Biochemist: The target is a Tox-REase-5 domain-containing protein from Burkholderiaceae, possibly just one domain of it: MGPVNHSMPQLSAQYQQYVTGFPRGMEWIYMNKDFDGFQSSQCLLQEAKANYEFFFENNGKPNFMFLRGKGPKNHGKVKNRPAYERTRDQARGQSDIVRSSPPAKLNWYFMQLKFYTWATAEFAENGYAITMQFKPMNINQRVLR

The starting minibinder is: MKFEDLNKLPFKSIEEFEKLSKKEIDELKKKYKIKKITPFIDSSSGHPALSIIDKDGNLYLIFKVYGLVFSGRKKK

Structure prediction before any mutation:
Amino acid sequence: MGPVNHSMPQLSAQYQQYVTGFPRGMEWIYMNKDFDGFQSSQCLLQEAKANYEFFFENNGKPNFMFLRGKGPKNHGKVKNRPAYERTRDQARGQSDIVRSSPPAKLNWYFMQLKFYTWATAEFAENGYAITMQFKPMNINQRVLR
Amino acid sequence: MKFEDLNKLPFKSIEEFEKLSKKEIDELKKKYKIKKITPFIDSSSGHPALSIIDKDGNLYLIFKVYGLVFSGRKKK
């Protein structure tokens, strides 16, 4: 019973649907940036993050896979951007757009506590205009695979 | 129709859509393989929106909320 299936696309799509209420396969764009959801009644853009447990150690620190990636196995380095860089770039890009677009708002939702805790500190330090929410999903989602 | 084609449309709101002639709309439907374009008011928020269904059944949404334009697409 290994943890090899933590990054399954089904779980991520299910969590996105759980967070946003939209059917699977729905995506949103504002100012050429992608978002997982949009709630028109609140002018609220949404981003859902699942499947990040294996990027963090038991003590809550991010591991080298999150910070540095798995390393280049091929000679094309561009393909191995670390999850940290992708998360930072996504957060900064979305924050810049939303900060300049009142009354638009942006929430990020995290399935796992460790990622939520790390991101909350990181995003506060960088001053991103993102409201962070820990929103776990039922254990049954892991079984449904 | 591709999601990137949505940016190529000459309208982003009901107001801009209503300025198009029937001939212009028919040409756009043919060019982008659009089946139906339906303006509506989102009942939950009261904000105006456009619904576009292409001939393959993909759904696209364009919302204008406080002067900001948000676009959505449902993948097959």
């Amino acid at each position: 019973m290994g943890p090899v299936n933590h990054s399954m696309p089904q779980l991520s799509a299910q969590y996105q649907q759980y967070v946003t209420g939209f059917p699977r396969g729905m995506e949103w764009i504002y100012m050429n940036k992608d978002f997982d959801g949009f709630q028109s009644s609140q002018c609220l853009l949404q981003e859902a993050k699942a499947n990040y447990e294996f990027f963090f150690e038991n003590n809550g620190k991010p591991n080298f896979m999150f910070l540095r990636g798995k390393g280049p196995k091929n000679h094309g380095k561009v393909k191995n951007r670390p999850a940290y860089e992708r998360t930072r770039d996504q957060a900064r890009g979305q924050s810049d757009i939303v900060r300049s677009s009142p009354p638009a708002k942006l929430n990020w939702y995290f399935m796992q506590l460790k990622f939520y805790t790390w991101a909350t500190a990181e995003f506060a330090e960088n001053g991103y205009a993102i409201t962070m929410q820990f929103k776990p999903m039922n254990i049954n989602q892991r079984v449904l695979r | 129709m591709k999601f990137e084609d949505l940016n190529k449309l000459p309208f982003k709101s009901i107001e801009e859509f209503e300025k198009l002639s029937k001939k212009e709309i028919d040409e756009l439907k043919k060019k982008y393989k659009i089946k139906k374009i339906t303006p509506f008011i989102d009942s939950s928020s009261g904000h105006p929106a456009l619904s576009i269904i292409d001939k393959d059944g993909n759904l696209y949404l364009i919302f204008k909320v406080y002067g900001l334009v948000f676009s959505g697409r449902k993948k097959k």

Structural biologist: All the structures and binding effects we discuss are inferred by computation, not observed in experiments.

Biochemist: Binder L68, on strand 4, rests against the target's Y30 and S101. Is L68→K an upgrade over the starting design for binding?

Structural biologist: No, it's predicted to be a large downgrade. The variant cannot be placed reliably on the target, so there are no new contacts to read. Putting a charge beside an aromatic ring may be more than this starting interface can absorb. The starting design remains our template, the best design so far, on which each variant is built.

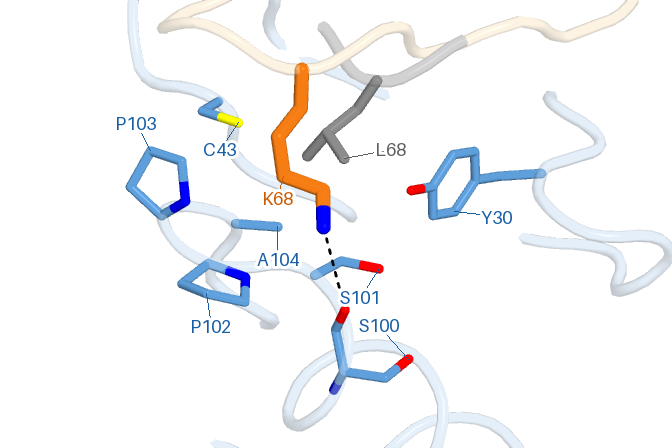
L68→K near target Y30, S101 and P102, with the old side chain gray, the new one orange and target residues blue. These views use one predicted model apiece and draw its polar contacts as dashes; the text follows the consensus of the predictions, so the two can differ.

Biochemist: On the same strand, S71 and R73 form backbone hydrogen bonds with target I29 and E27, respectively, and R73 also lies against E27 in a salt bridge. Does S71→Q with R73→N improve recognition of the target?

Structural biologist: No, predicted recognition worsens sharply, again without a trustworthy bound arrangement. Asparagine is short and often unfavorable in strands, which might undermine the pairing, but either replacement could be responsible.

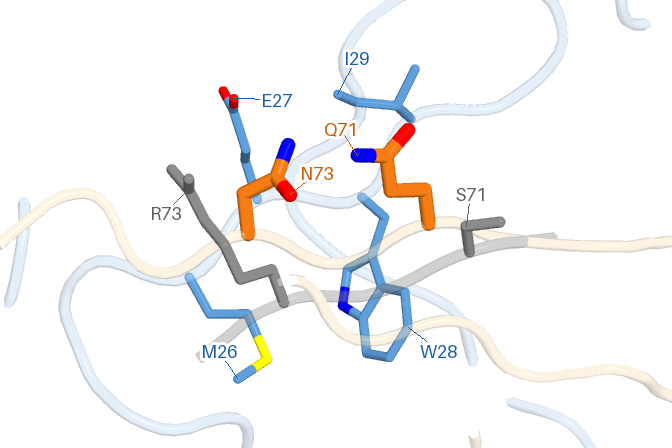
S71→Q and R73→N beside target M26, E27, W28 and I29.

Biochemist: Does S71→I with K76→Q make the binder stickier? S71 has that backbone bond to target I29, while K76, in the binder's tail, makes no lasting contact.

Structural biologist: Yes, it's modelled as stickier, and both replacements enter the template. I71 keeps the backbone bond, and Q76 stays uninvolved. Isoleucine's branched side chain favors strands and might steady this one, though the contacts don't explain the gain or say which replacement supplies it.

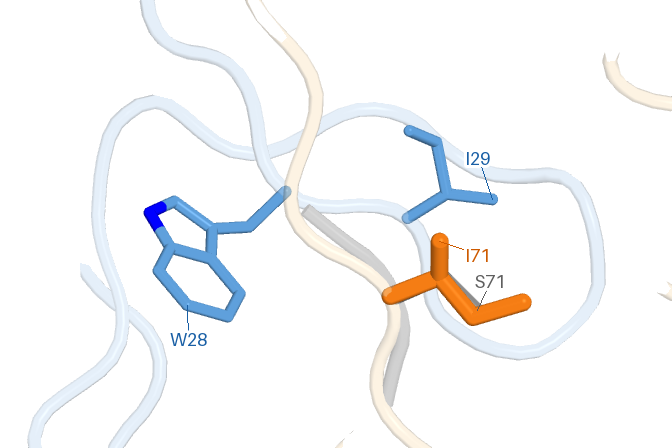
S71→I beside target W28 and I29.

Biochemist: I'd welcome your opinion on whether L68→K pushes affinity up or down in this template, where the leucine still touches target Y30 and S101.

Structural biologist: Neither direction, the prediction suggests, so L68 stays. K68 keeps both contacts and adds a hydrogen bond to the backbone of target P102. Its hydrocarbon stem probably stands in for leucine while its tip finds a polar partner. The same replacement was very costly earlier, so its effect seems to depend on the rest of the binder.

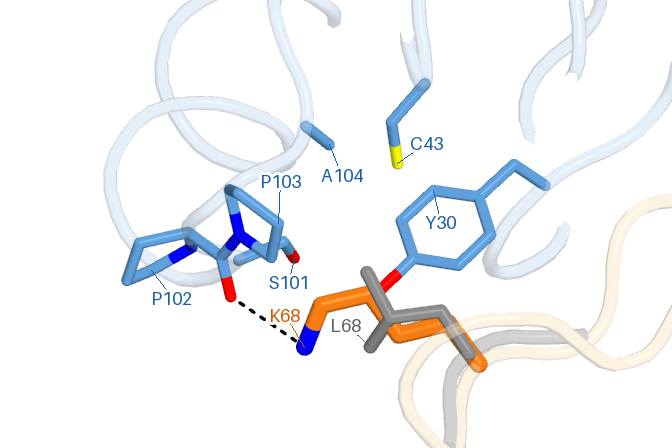
L68→K among target Y30, S101, P102 and P103.

Biochemist: Binder I71 pairs with target I29 through the main chain. Is I71→E an upgrade over the template?

Structural biologist: No, it's computed to be a sideways move, and I71 is kept. Glutamate makes the same backbone bond. Since it is charged and less inclined to form strands, neither hydrophobicity nor branching appears essential here.

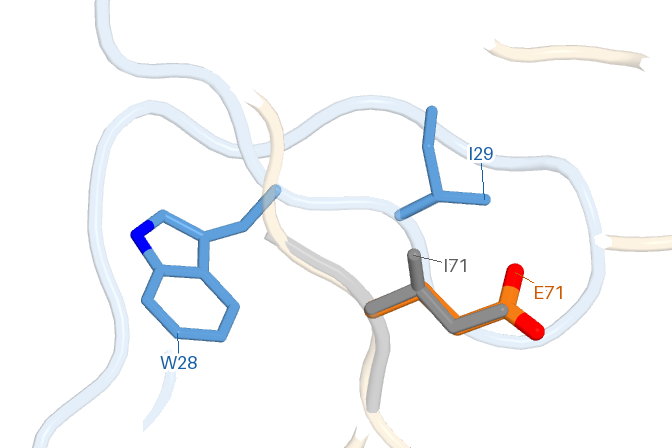
I71→E next to target W28 and I29.

Biochemist: F63, on binder strand 3, sits against target W28, F38 and S40, and binder L68 against target Y30 and S101. Does F63→L with L68→W confer better recognition?

Structural biologist: No, recognition is predicted to become far worse. Neither new side chain holds a contact with the target. Leucine may be too small to replace the ring at 63, and tryptophan too bulky at 68, but their effects can't be separated. Neither is carried forward.

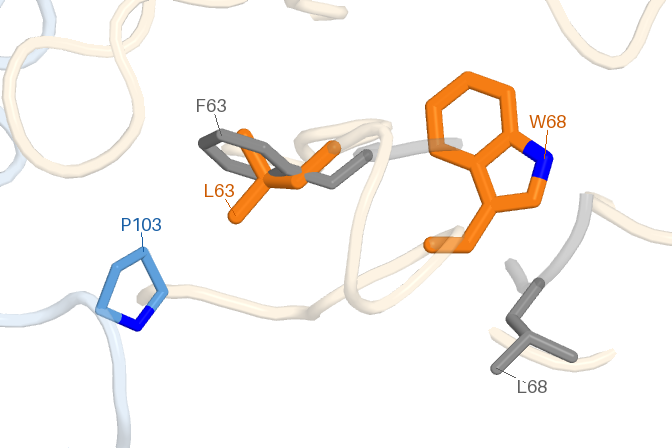
F63→L and L68→W with target P103, the old binder overlaid on the new pose.

Biochemist: Along binder strand 4, I71 bonds to the backbone of target I29, and K74 now leans on target M26. Does I71→A with K74→L make the binder stickier?

Structural biologist: No, much less sticky in the model, so the template stands. A71 retains the backbone bond, and L74 touches target P23 as well as M26. Those contacts don't account for the drop, and they show that touching more of the target need not help.

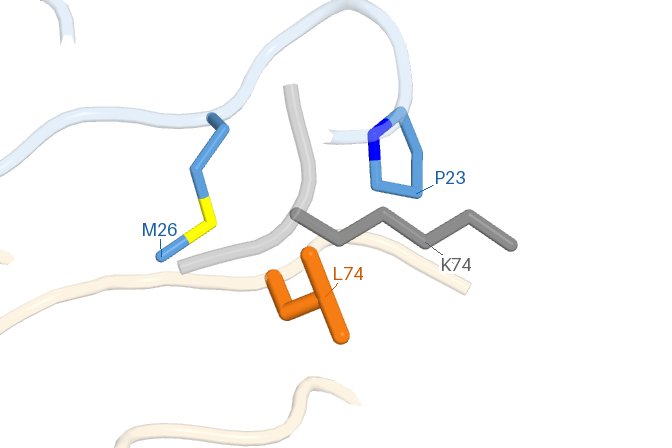
K74→L near target P23 and M26, with the old binder superimposed on the new pose.

Biochemist: Would you say I71→A with Q76→K pushes affinity up or down? The isoleucine has its backbone link to target I29, and the glutamine has no regular partner.

Structural biologist: Down, by prediction, and both are set aside. A71 preserves the link, K76 stays free, and binder N7 even gains a hydrogen bond to target N32. The contacts leave the loss unexplained, although it is consistent with removing both residues that arrived with the earlier gain.

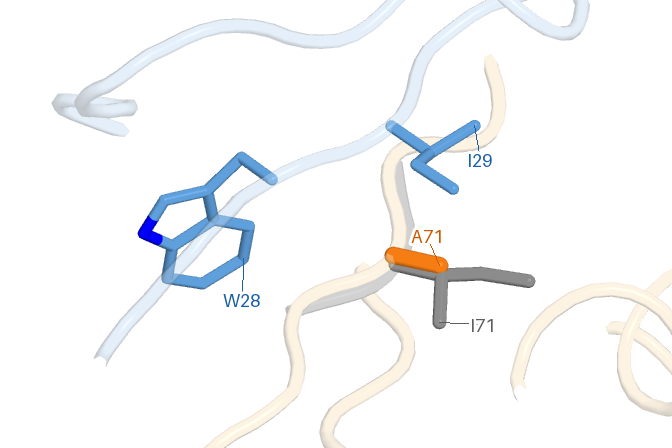
I71→A alongside target W28 and I29.

Biochemist: Binder R73 holds target E27 by a backbone bond, side-chain packing and a salt bridge. Is R73→W an upgrade?

Structural biologist: No, the expected binding is about level, so R73 stays. W73 keeps the backbone bond and packing, and makes a hydrogen bond to E27 in place of the salt bridge. That suggests a positive charge is dispensable if another side chain can lie against the glutamate.

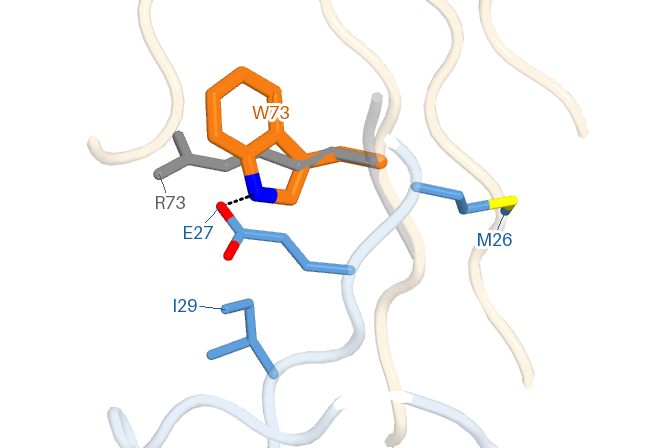
R73→W beside target M26, E27 and I29.

Biochemist: Back at binder I71, paired with the backbone of target I29, does I71→K improve recognition?

Structural biologist: No, computed recognition worsens greatly, and isoleucine remains. The backbone bond survives, so the contacts offer no explanation. Glutamate is tolerated here, which hints that the trouble is positive charge, perhaps because the binder's strand already carries R73 and K74.

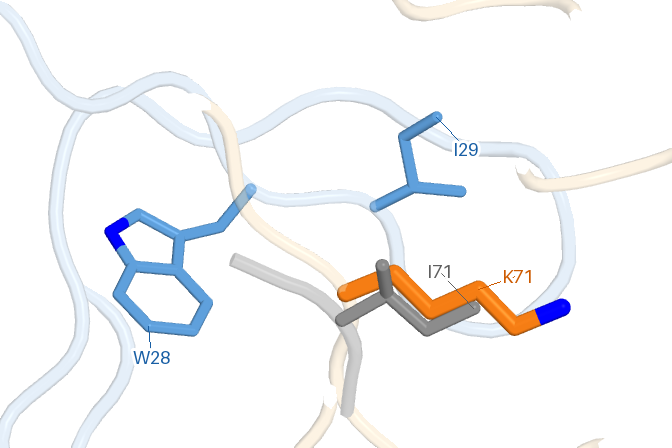
I71→K close to target W28 and I29.

Biochemist: L6, in binder helix 1, has no persistent contact with the target, while R73 has its salt bridge, packing and backbone bond with target E27. Does L6→V with R73→Y make the binder stickier?

Structural biologist: Yes, it's predicted to be stickier, and this becomes the template. Y73 gives up the salt bridge but still lies against E27 and bonds to its backbone, and V6 stays out of the interface. Tyrosine suits strands and offers a flat packing surface, which may help. However, tryptophan at 73 brings no gain, and V6 could act indirectly, so the credit belongs to the pair.

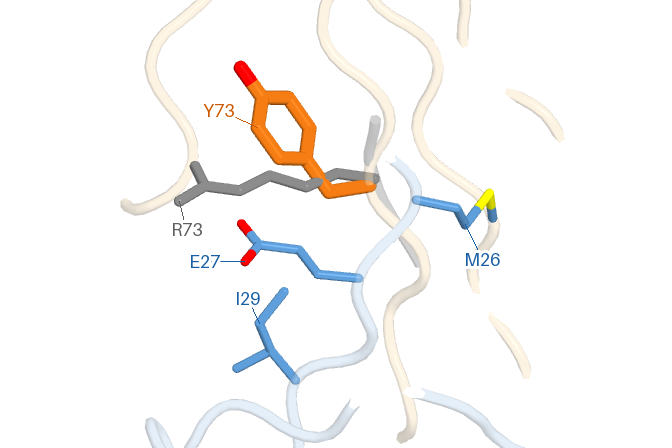
R73→Y next to target M26, E27 and I29.

Biochemist: The binder's K23, in helix 3, doesn't engage the target. In your opinion, which way does K23→E push affinity?

Structural biologist: Neither way, it seems from the model, so the lysine stays. Binder E23 finds no partner either, and the charge reversal is probably too far from the interface to matter.

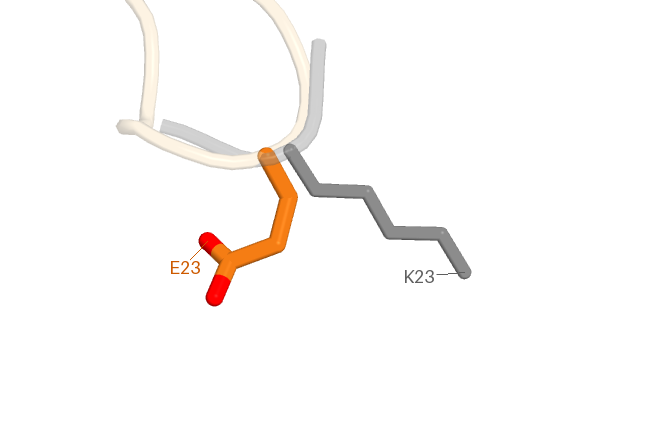
K23→E on the binder, with no target residue near enough to show.

Biochemist: Binder F63 nestles against target W28, F38 and S40. Is F63→Y an upgrade over the template?

Structural biologist: Yes, it's a predicted upgrade, and Y63 joins the template. It touches the same residues, preserving the aromatic packing. The added hydroxyl may suit the polar border of this patch near S40, but no new hydrogen bond appears, so that explanation is tentative.

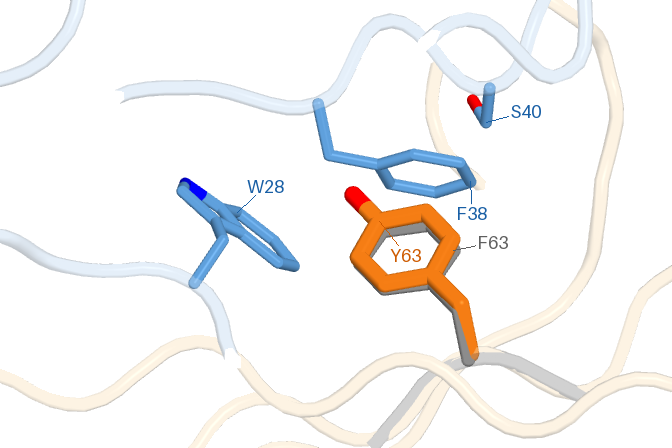
F63→Y against target W28, F38 and S40.

Biochemist: S45, in a binder loop, hydrogen-bonds to target S40 and fits against S40 and S41. Binder G72 only grazes target M26, E27 and W28. Does S45→H with G72→L confer improved recognition?

Structural biologist: No, modelled recognition is far poorer, and the template is unchanged. H45 meets target F22 instead, and L72 presses on target M26 and W28. Binder D42 loses its hydrogen bond to target S40, and binder L61 loses M26 and W28. Binder H47 and Y66 gain hydrogen bonds to S40, and binder V65 reaches target F38, apparently without compensating. Extra bulk at one or both of these small positions probably shifts the whole binder.

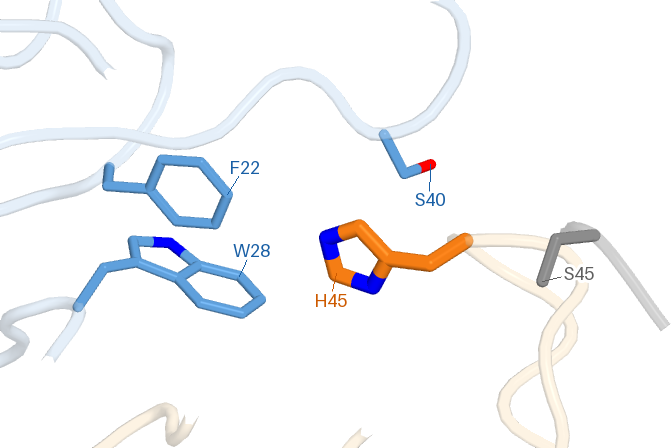
S45→H with target F22, W28 and S40, the old binder overlaid on the new pose.

Biochemist: F3, in binder helix 1, touches target I29, and binder L68 still meets target Y30 and S101. Is the binder stickier with F3→W and L68→S?

Structural biologist: No, it's expected to be less sticky, so neither is kept. W3 reaches target N32 as well as I29. S68 touches Y30 and hydrogen-bonds to it but lets go of S101, and the bond from binder D42 to target S40 disappears. Serine may be too short to cover what leucine does, although W3 could share the blame.

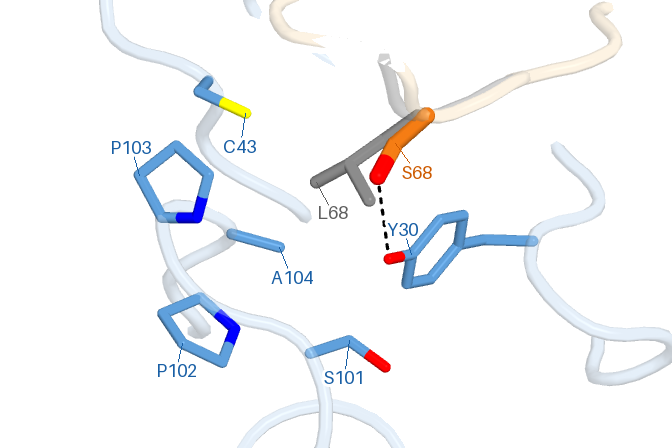
L68→S near target Y30, S101 and P103.

Biochemist: D42, on binder strand 1, has that hydrogen bond to target S40, and binder K74 lies across target P23 and M26. Does D42→H with K74→F send affinity up or down?

Structural biologist: Down, and steeply in the prediction, so the template holds. H42 only brushes S40, while F74 keeps M26 and trades P23 for target G25. Losing aspartate's hydrogen bond is a plausible cost, but so is replacing the flexible, charged lysine with a hydrophobic ring.

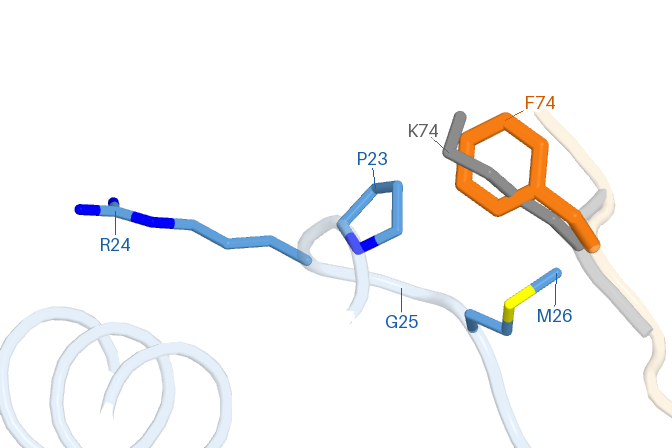
K74→F beside target P23, R24, G25 and M26.

Biochemist: Binder D42 bonds to target S40, and L61, on binder strand 3, contacts target M26 and W28. Is D42→M with L61→F an upgrade?

Structural biologist: No, it's computed to be a large downgrade, and both are dropped. M42 has no stable contact, and F61 retains M26 but loses W28. Methionine is a poor substitute for a carboxylate as a hydrogen-bond acceptor, and phenylalanine may not fit leucine's space. Either or both could cause the loss.

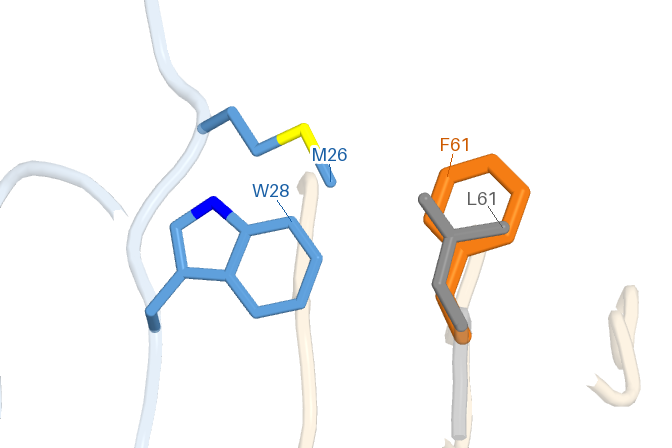
L61→F next to target M26 and W28.

Biochemist: Which design comes out best overall?

Structural biologist: The template carrying L6→V, F63→Y, S71→I, R73→Y and K76→Q. It is predicted to bind far better than the starting design, and its interface is modelled with confidence. Its sequence is: MKFEDVNKLPFKSIEEFEKLSKKEIDELKKKYKIKKITPFIDSSSGHPALSIIDKDGNLYLIYKVYGLVFIGYKKQ

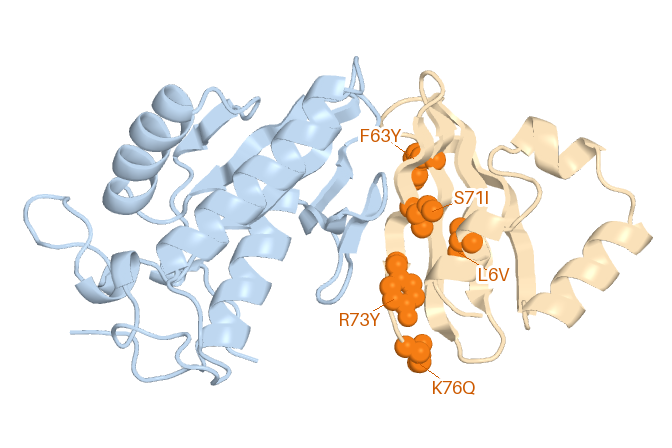
The whole final complex, with the target pale blue, the binder pale orange and side chains that differ from the start as orange spheres.

Biochemist: So what does this target want from a binder?

Structural biologist: The predictions favor a strand that pairs with the backbone of target I29 and E27 through binder positions 71 and 73. Isoleucine or glutamate serves at 71. Position 73 accepts a large side chain lying against E27, with no need for a salt bridge, and the best design has tyrosine there.

Beside that strand, they favor hydrophobic cover for the target's aromatic surface. Binder Y63, the only improvement traced to a single replacement, sits on target W28 and F38. Binder L61 covers target M26 and W28, and binder L68 spans target Y30 and S101. Binder F70, on target Y30, F38, C43 and L45, and binder Y66, on target C43 and P103, extend this cover, though neither is varied. Around it, the best design keeps small polar D42 and S45 bonded to target S40, F3 on target I29, and K74 across target P23 and M26.

The predictions argue against lysine at 71 and make it a risk at 68. Less certainly, because the evidence comes from paired replacements, they discourage losing the ring at 63, enlarging 45, 61 or 72, and using a very small or very large residue at 68. The same caution applies to alanine at 71, asparagine at 73, hydrophobic residues at 74 and giving up the aspartate at 42.